Binder Edits Against a Deinococcus Outer Membrane Protein

The target is a Deinococcus outer membrane protein with a beta-barrel domain. The site is a largely hydrophobic surface of strands and adjoining loops, met by a three-helix minibinder of 91 residues.

Target sequence: MRKMLILLALATAATTSTAAADKFGVHVGTSNGLQYVQDLSSASSLRYSVNLDLVNLFSGGSLAVGGDVAYLNDFGGDMGGFTPYYGVGLGAYVSLGASTGVAVYPHGILGLNFAISDPFSIFVEGSLGARVGVGSATTFGFGYGTRLGLNYRFR

Starting binder: MKIFKDAVKIMLKITGAGLDNLSLAGLNNFEINLDQEKVFIKTMKEMIKEVEESGDGDPKKVKDAKEILKIAEDENKETLKDVKKLKKEKS

Predicted structure:
């Protein structure tokens, strides 16, 4: 119970920073969710996501909820039709199956952004990292994810 | 440009890499997720069409976004076929 409360508090603290966000959006993929993006510079940003994982590949298809924080950087500049970016992120998830489990997901990120109009952009993104189960024993595994999303710039 | 399109295709194919390990219940959940993704892709295509028709969009970014969405749509269909095949084999 205390581990779930601590995880929920961390997820809540991450979402309370949305007052500084520049973009809001939705994504689908290995998880479905919402994200807020705060630009840090012309080429870097922080992204906060709240995720629902209907398939929970970390637990063999069980439902999970969680979130992640990502530090993203554009690189290579605009390539005419898209902007490649890279980053690192840290996710935390609570499995809601027969046995409640907690996992963290430190990961690397590679993606493409398509600013199709002034307020709208779409992105496709992959992530790869470690799956770390947290409980009576620490477990290690391989983790991955993909996202297809839409952002709306309001600032 | 071609290399980035191929990378996107590979990233989306990885989504289906663990299907053999899923239970029938897990496959049912994954199928729901793929149906939600299909609807989302359709909505994005409609939004891009509206941006294109309004003349407000950047033509190059619109073109490349359409190509990425086509790849995503094709991979969604392929993965859904794989899920349905596996469900039949396990039922």
């Amino acid at each position: 119970m205390r581990k779930m409360l601590i995880l929920l508090a961390l997820a809540t603290a991450a979402t309370t920073s949305t007052a500084a966000a520049d973009k809001f959006g939705v994504h689908v993929g290995t998880s479905n969710g919402l994200q807020y993006v705060q630009d840090l510079s012309s080429a870097s940003s922080l992204r906060y996501s709240v995720n629902l994982d209907l398939v929970n590949l970390f637990s063999g298809g069980s439902l999970a909820v969680g979130g992640d924080v990502a530090y993203l950087n554009d690189f290579g500049g605009d390539m005419g039709g898209f902007t490649p970016y890279y980053g690192v992120g840290l996710g935390a998830y609570v499995s809601l199956g027969a046995s409640t489990g907690v996992a963290v997901y430190p990961h690397g990120i590679l993606g493409l952004n398509f600013a199709i109009s002034d307020p709208f952009s779409i992105f496709v993104e992959g992530s790869l990292g470690a799956r770390v189960g947290v409980g009576s024993a620490t477990t290690f595994g391989f983790g991955y994810g993909t996202r297809l999303g839409l952002n709306y710039r309001f600032r | 440009m071609k290399i980035f399109k191929d990378a996107v295709k590979i990233m989306l194919k990885i989504t289906g890499a663990g299907l053999d390990n899923l239970s029938l219940a897990g496959l049912n959940n994954f199928e729901i997720n793929l149906d939600q993704e299909k609807v989302f892709i359709k909505t994005m295509k409609e939004m891009i069409k509206e941006v294109e028709e309004s003349g407000d969009g950047d033509p190059k970014k619109v073109k490349d976004a359409k190509e990425i969405l086509k790849i995503a749509e094709d991979e969604n269909k392929e993965t859904l076929k794989d899920v349905k095949k596996l469900k039949k084999e396990k039922s």

Nothing here is measured in a lab: structures and outcomes alike are computed. Every edit is to the binder, and each design is compared with the baseline, the best design so far.

After p.Phe4Thr/p.Gly18Ser, is the binder predicted to bind more or less avidly? Less avidly, it seems. In helix 1, Phe4 lies against target Met79, Phe82 and Leu112, whereas threonine reaches only Phe82. Loop residue Ser18 adds a hydrogen bond to target Tyr144. Losing the ring's hydrophobic cover may outweigh that gain, though the edits are not separated.

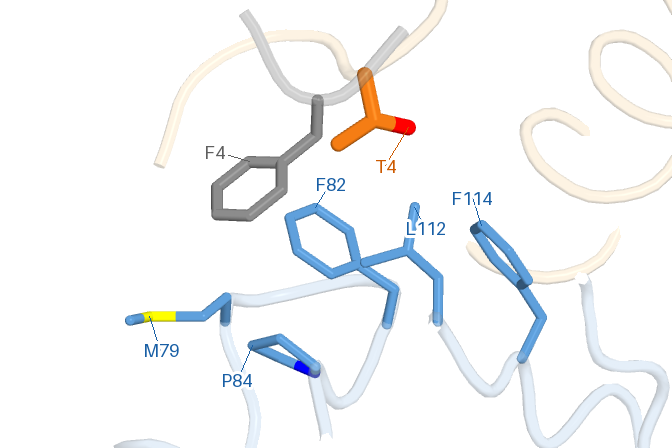
The p.Phe4Thr edit near target Met79, Phe82 and Leu112, with the old side chain gray, the new one orange and target residues blue. Here and below, any dashes link polar atoms that lie close in one sampled model; the text counts only contacts that most of the models share.

Does p.Ala65Ser improve modelled complementarity with the target? No, predicted binding worsens. Ala65, in helix 3, nestles against target Phe114 and Ile122, while serine only grazes Phe114 and Ile116. A hydroxyl probably suits this greasy patch poorly.

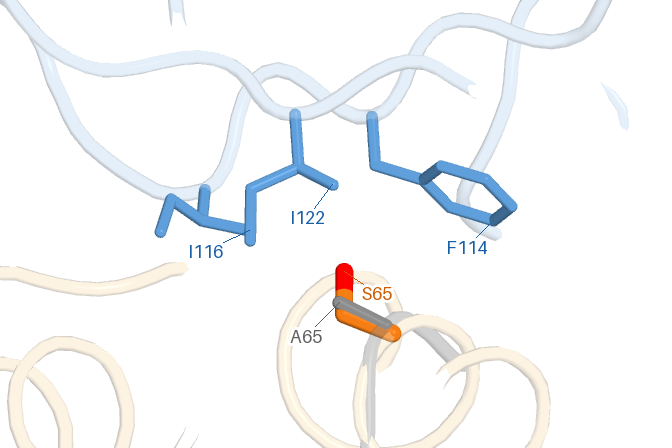
The p.Ala65Ser edit beside target Phe114, Ile116 and Ile122.

Would p.Asn29Gln be expected to mature affinity? No, it erodes predicted affinity. Asn29, in helix 2, hydrogen-bonds to the backbone of target Gly61. Glutamine rests on target Leu63 instead, suggesting that an extra methylene carries the amide out of position.

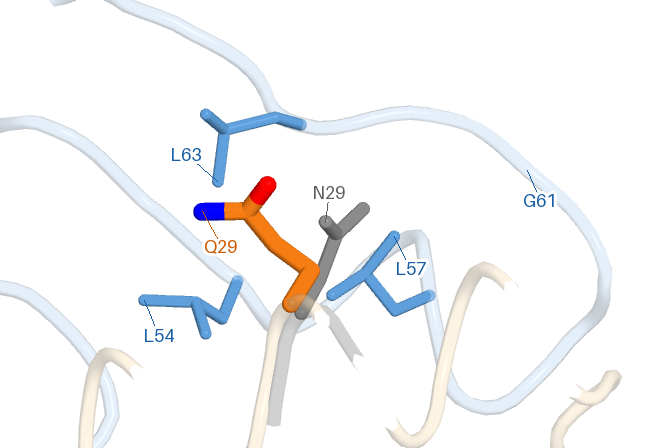
The p.Asn29Gln edit near target Leu57, Gly61 and Leu63.

Following p.Ile32Leu, how does the binder compare with the baseline? It is predicted to bind comparably. Leucine turns a glancing contact between helix 2 and target Leu54 into a firmer one, to no evident benefit, so isoleucine stays.

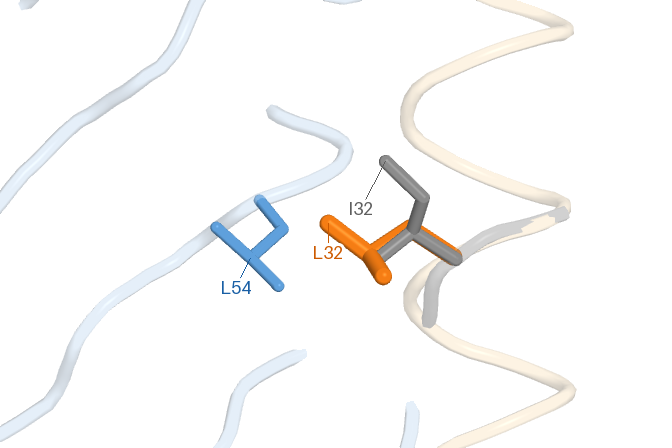
The p.Ile32Leu edit beside target Leu54.

After p.Leu22Ala, is modelled binding more or less avid? Less avid, apparently. Leu22, in the loop after helix 1, sits against target Gly60, but alanine merely brushes target Phe58. The bond from binder Asn29 to target Gly61 also disappears, so leucine may help hold these loops together.

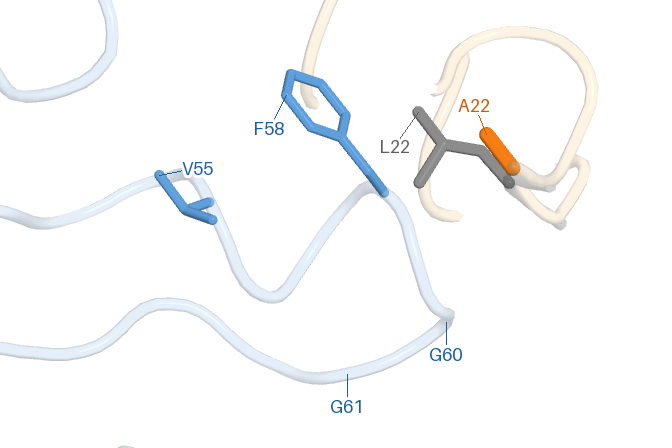
The p.Leu22Ala edit near target Phe58, Gly60 and Gly61.

Does p.Asn29Lys improve the predicted fit at the interface? No, computed binding worsens. Lysine gives up the hydrogen bond to target Gly61 and finds no lasting partner. As with glutamine, a longer side chain seems unable to replace asparagine's short amide.

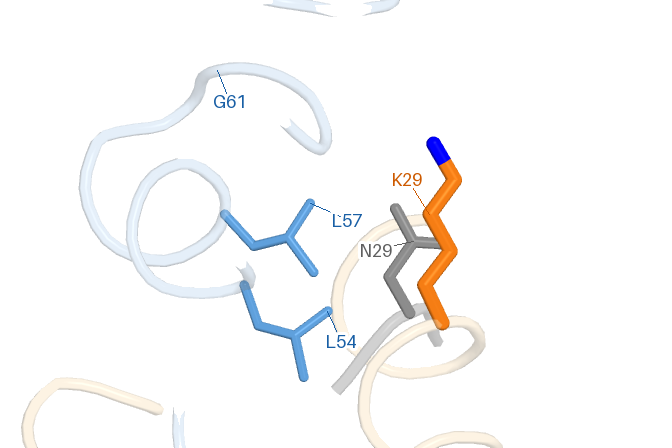
The p.Asn29Lys edit near target Leu54, Leu57 and Gly61.

Would p.Phe30Val count as affinity-maturing in the prediction? No, computed affinity stays flat. Both side chains reach from helix 2 to target Val55, so this contact apparently needs no aromatic ring. The baseline keeps phenylalanine.

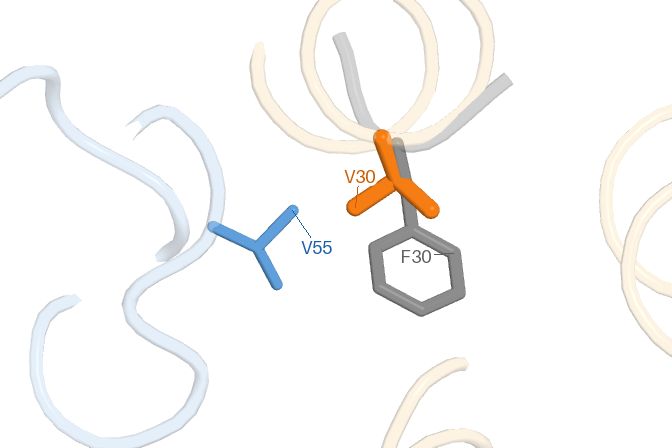
The p.Phe30Val edit beside target Val55.

Following p.Ile14Leu/p.Phe30Leu, how does the binder compare with the baseline? It is predicted to bind worse. In helix 1, Leu14 keeps isoleucine's contact with target Tyr144 and adds Thr146. Leu30 leaves target Val55 for Phe58, and binder Asn33 loses Val55 too. Leaving Val55 could be the cost, but the pairing leaves the cause open.

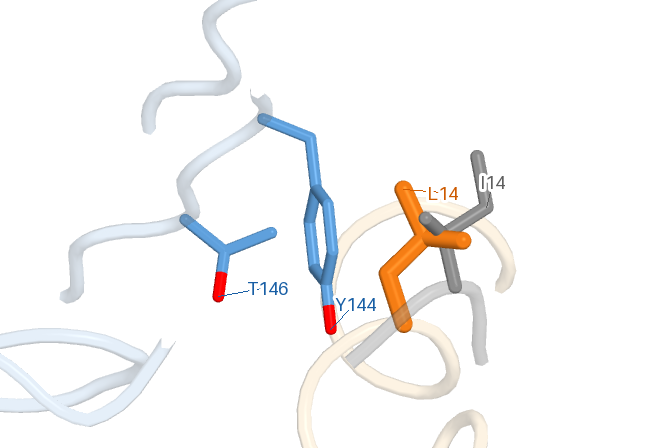
The p.Ile14Leu edit beside target Tyr144 and Thr146.

After p.Gly57Ala, is the binder expected to bind more or less avidly? Far more avidly, it seems, and this design becomes the baseline. In the loop between helices 2 and 3, glycine and alanine alike only skim target Ile116 and Ser117, so local contacts do not explain the gain. Alanine restricts backbone freedom and may settle the helices differently: helix 1 gains contacts with target Leu110, Val124 and Thr146, although binder Asp58 loses its backbone bond to target Ile116.

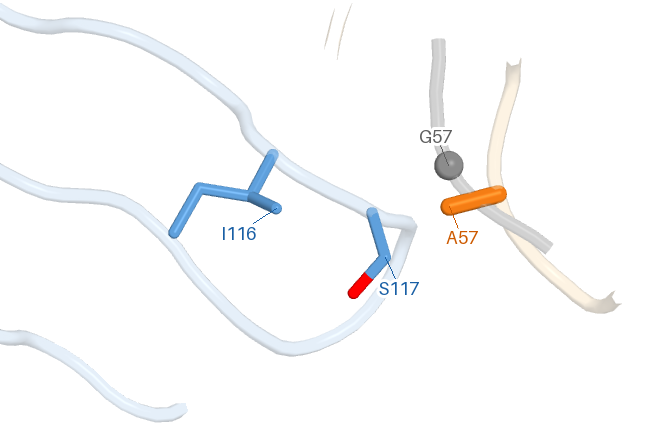
The p.Gly57Ala edit near target Ile116 and Ser117.

Does p.Asn33His/p.Phe40Asn improve modelled complementarity? Yes, predicted binding improves, and both helix 2 edits join the baseline. His33 keeps asparagine's hydrogen bonds to target Gly29 and Asn32, adds one to Asp53, and newly touches Thr30, Ser31 and Val55. Asn40 gives up the ring's contacts with target Leu148, Gly149 and Leu150 but bonds to the backbone of target His27. The pose shifts, bringing binder Phe4 onto target Phe114 and Ile122. Polar groups may suit these backbone sites, though neither edit can take sole credit.

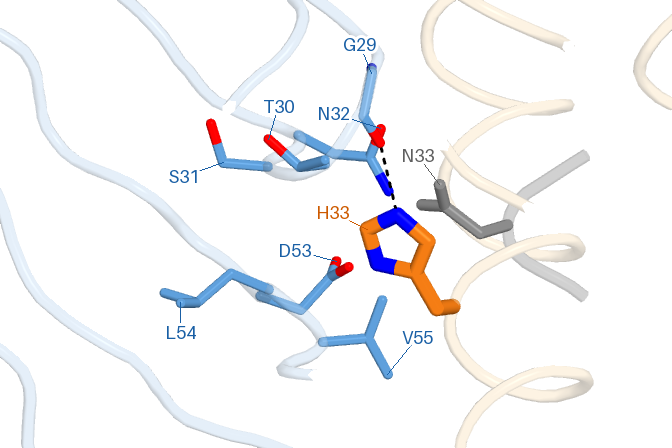
The p.Asn33His edit among target Gly29, Asn32, Asp53 and Val55.

Would p.Val8Asp/p.Ala72Val be expected to mature affinity? No, predicted affinity falls. Val8, in helix 1, touches target Val124 and Leu148, while aspartate keeps only Leu148. Val72 reaches that same leucine, which alanine hardly meets. A charge on this hydrophobic surface is the likelier culprit, but it is not tested alone.

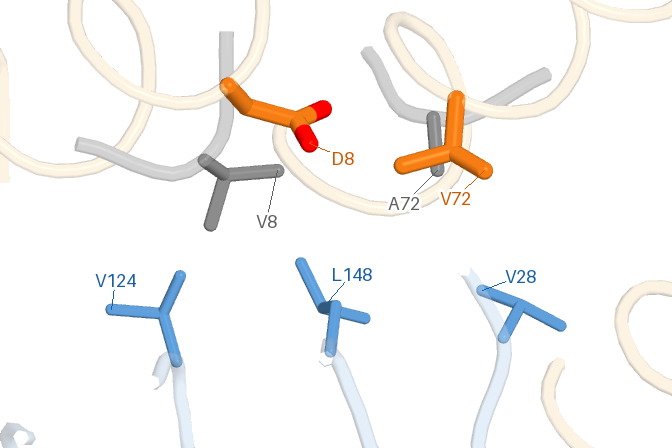
The p.Val8Asp/p.Ala72Val edits near target Val28, Val124 and Leu148.

Following p.Phe4Trp, how does the binder compare with the baseline? Its modelled binding is weaker. Phe4 now sits in a broad patch that includes target Phe82, Leu112, Phe114, Ile122 and Val124. Tryptophan keeps these partners but loses target Asn113. Together with the threonine design, this suggests a preference for a ring of phenylalanine's size.

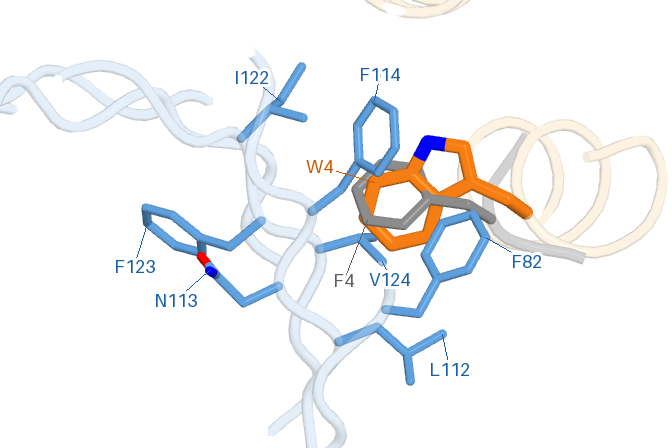
The p.Phe4Trp edit among target Phe82, Leu112, Asn113, Phe114 and Val124.

After p.His33Ser, is predicted binding more or less avid? Apparently neither; it looks unchanged, and histidine stays. Serine keeps the hydrogen bonds to target Asn32 and sheds histidine's other contacts. Those extras therefore seem dispensable, hinting that Asn40 contributes more to the earlier paired gain.

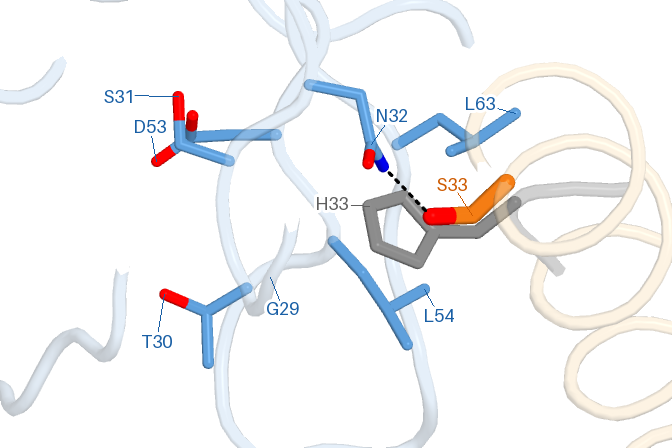
The p.His33Ser edit near target Gly29, Asn32 and Asp53.

Does p.Ile14Leu alone improve modelled complementarity? Yes, predicted binding improves, and the edit enters the baseline. Leucine keeps the backbone hydrogen bond to target Tyr144 but loses isoleucine's packing with Tyr144 and Thr146, so local contacts offer no explanation. Leucine favors helices more than isoleucine does, which may steady helix 1. Its earlier setback may reflect the accompanying Leu30 or the different baseline.

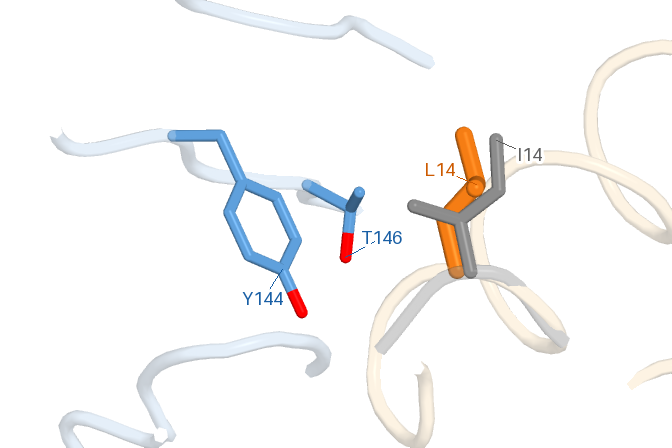
The p.Ile14Leu edit next to target Tyr144 and Thr146.

Would p.Leu22Ile count as affinity-maturing in the prediction? No, it lowers computed affinity. Leu22 spans target Leu57, Gly60 and Gly61, whereas isoleucine retains only Gly60. Since alanine also falls short, leucine's reach and shape seem to matter beyond hydrophobicity.

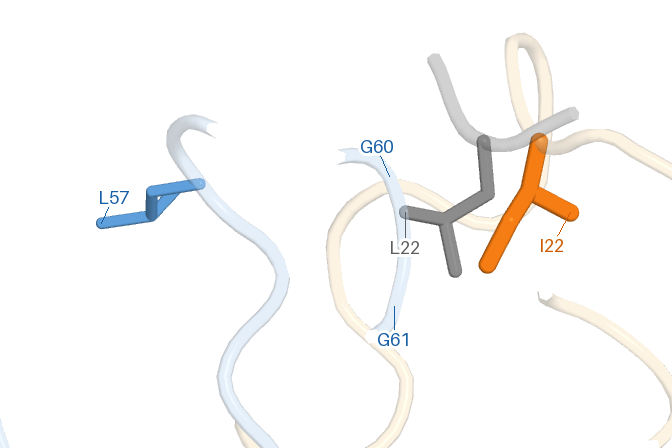
The p.Leu22Ile edit beside target Leu57, Gly60 and Gly61.

Following p.Asn29Gln/p.Asn40Phe, how does the binder compare with the baseline? It is predicted to bind far worse. Gln29 touches target Leu57 and Leu63 but drops the bond to Gly61. Phe40 regains target Leu148, Gly149 and Leu150 but forfeits the bond to His27, and the pose shifts. Glutamine alone is already unfavorable, so phenylalanine's share is uncertain, but added hydrophobic contact apparently cannot replace the two backbone anchors.

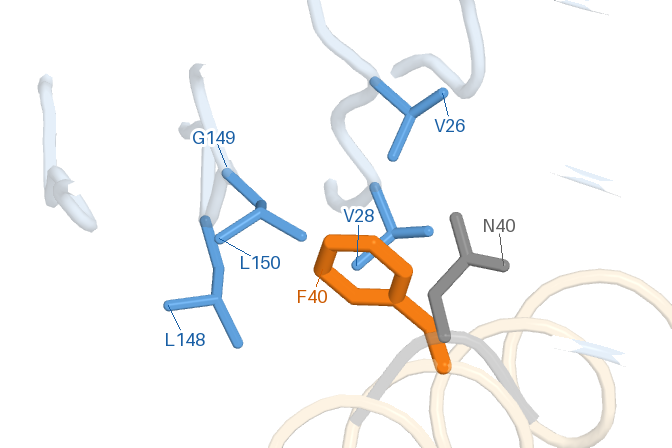
The p.Asn40Phe edit near target Val26, Val28 and Leu148, with the old binder laid onto the new pose.

After p.Ile68Trp, is modelled binding more or less avid? Less avid, it seems. Ile68, in helix 3, rests on target Phe114 and Ile122. Tryptophan keeps both and adds target Phe82, but binder Phe4 loses target Asn113 and Phe114. The bulky ring may crowd helix 1 on a patch they share.

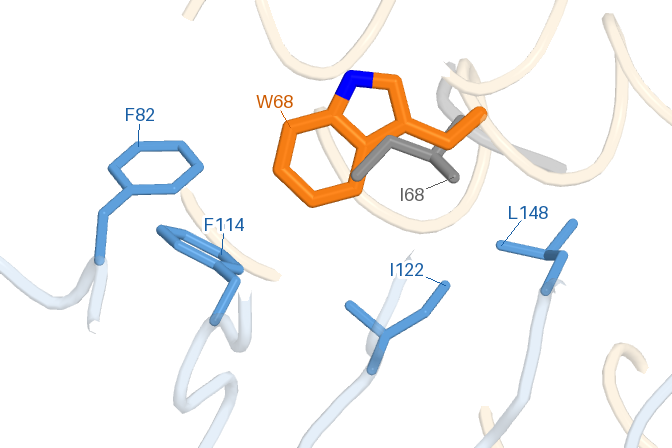
The p.Ile68Trp edit near target Phe82, Phe114 and Ile122.

Does p.Leu12Lys/p.Glu50Tyr improve the predicted fit? No, computed binding worsens. Leu12, in helix 1, lightly touches target Val28, Gly29 and Leu148, while lysine makes no stable contact. In helix 2, tyrosine trades Glu50's hydrogen bond to the backbone of target Met1 for packing on target Phe120. Either the charge near hydrophobic residues or the lost bond could be responsible.

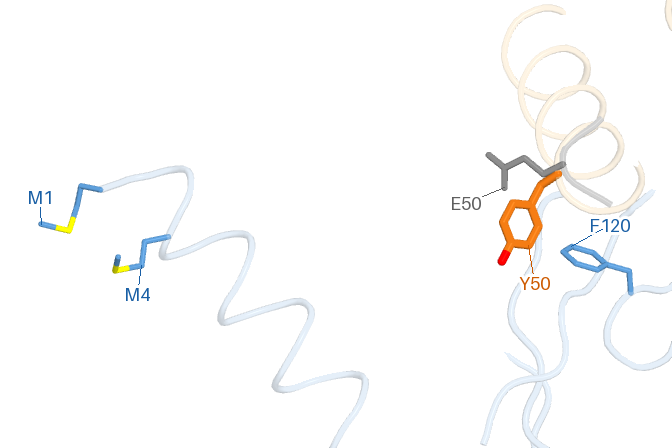
The p.Glu50Tyr edit near target Met1, Met4 and Phe120.

The best design carries p.Ile14Leu/p.Asn33His/p.Phe40Asn/p.Gly57Ala. It is predicted to bind far better than the starting binder, with a confidently modelled interface.

Final binder: MKIFKDAVKIMLKLTGAGLDNLSLAGLNNFEIHLDQEKVNIKTMKEMIKEVEESGDADPKKVKDAKEILKIAEDENKETLKDVKKLKKEKS

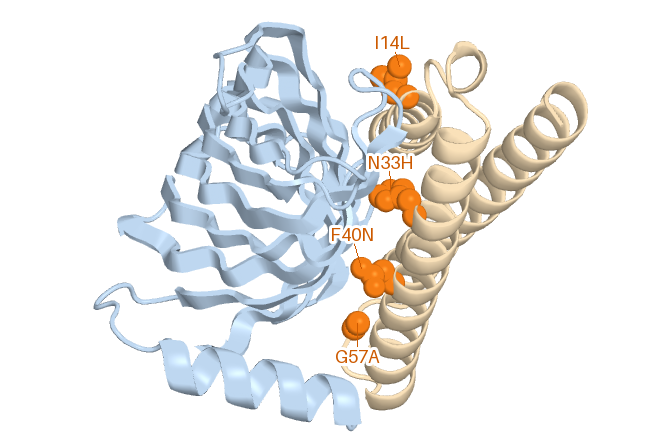
The whole final complex, with the target pale blue, the binder pale orange and side chains that differ from the start as orange spheres.

For this target, the predictions favor well-fitted hydrophobic side chains held in place by short polar anchors. Binder Phe4, Val8, Ala65 and Ile68 cover the greasy surface around target Phe114, Ile116, Ile122 and Val124, while binder Leu22 meets the loop at target Gly60. Binder Asn29 and Asn40 bond to the backbone of target Gly61 and His27, although the evidence for Asn40 comes from paired edits. Binder Ala57 and Leu14 are favored too, perhaps for their effect on the binder's own shape.

There is some freedom at binder position 30 (phenylalanine or valine), 32 (isoleucine or leucine) and 33 (histidine or serine, both bonding to target Asn32). The predictions disfavor tryptophan at 4 or 68, longer side chains at 29, alanine or isoleucine at 22, serine at 65 and, less certainly, charges at 8 or 12. Extra contacts alone are no assurance of better predicted binding.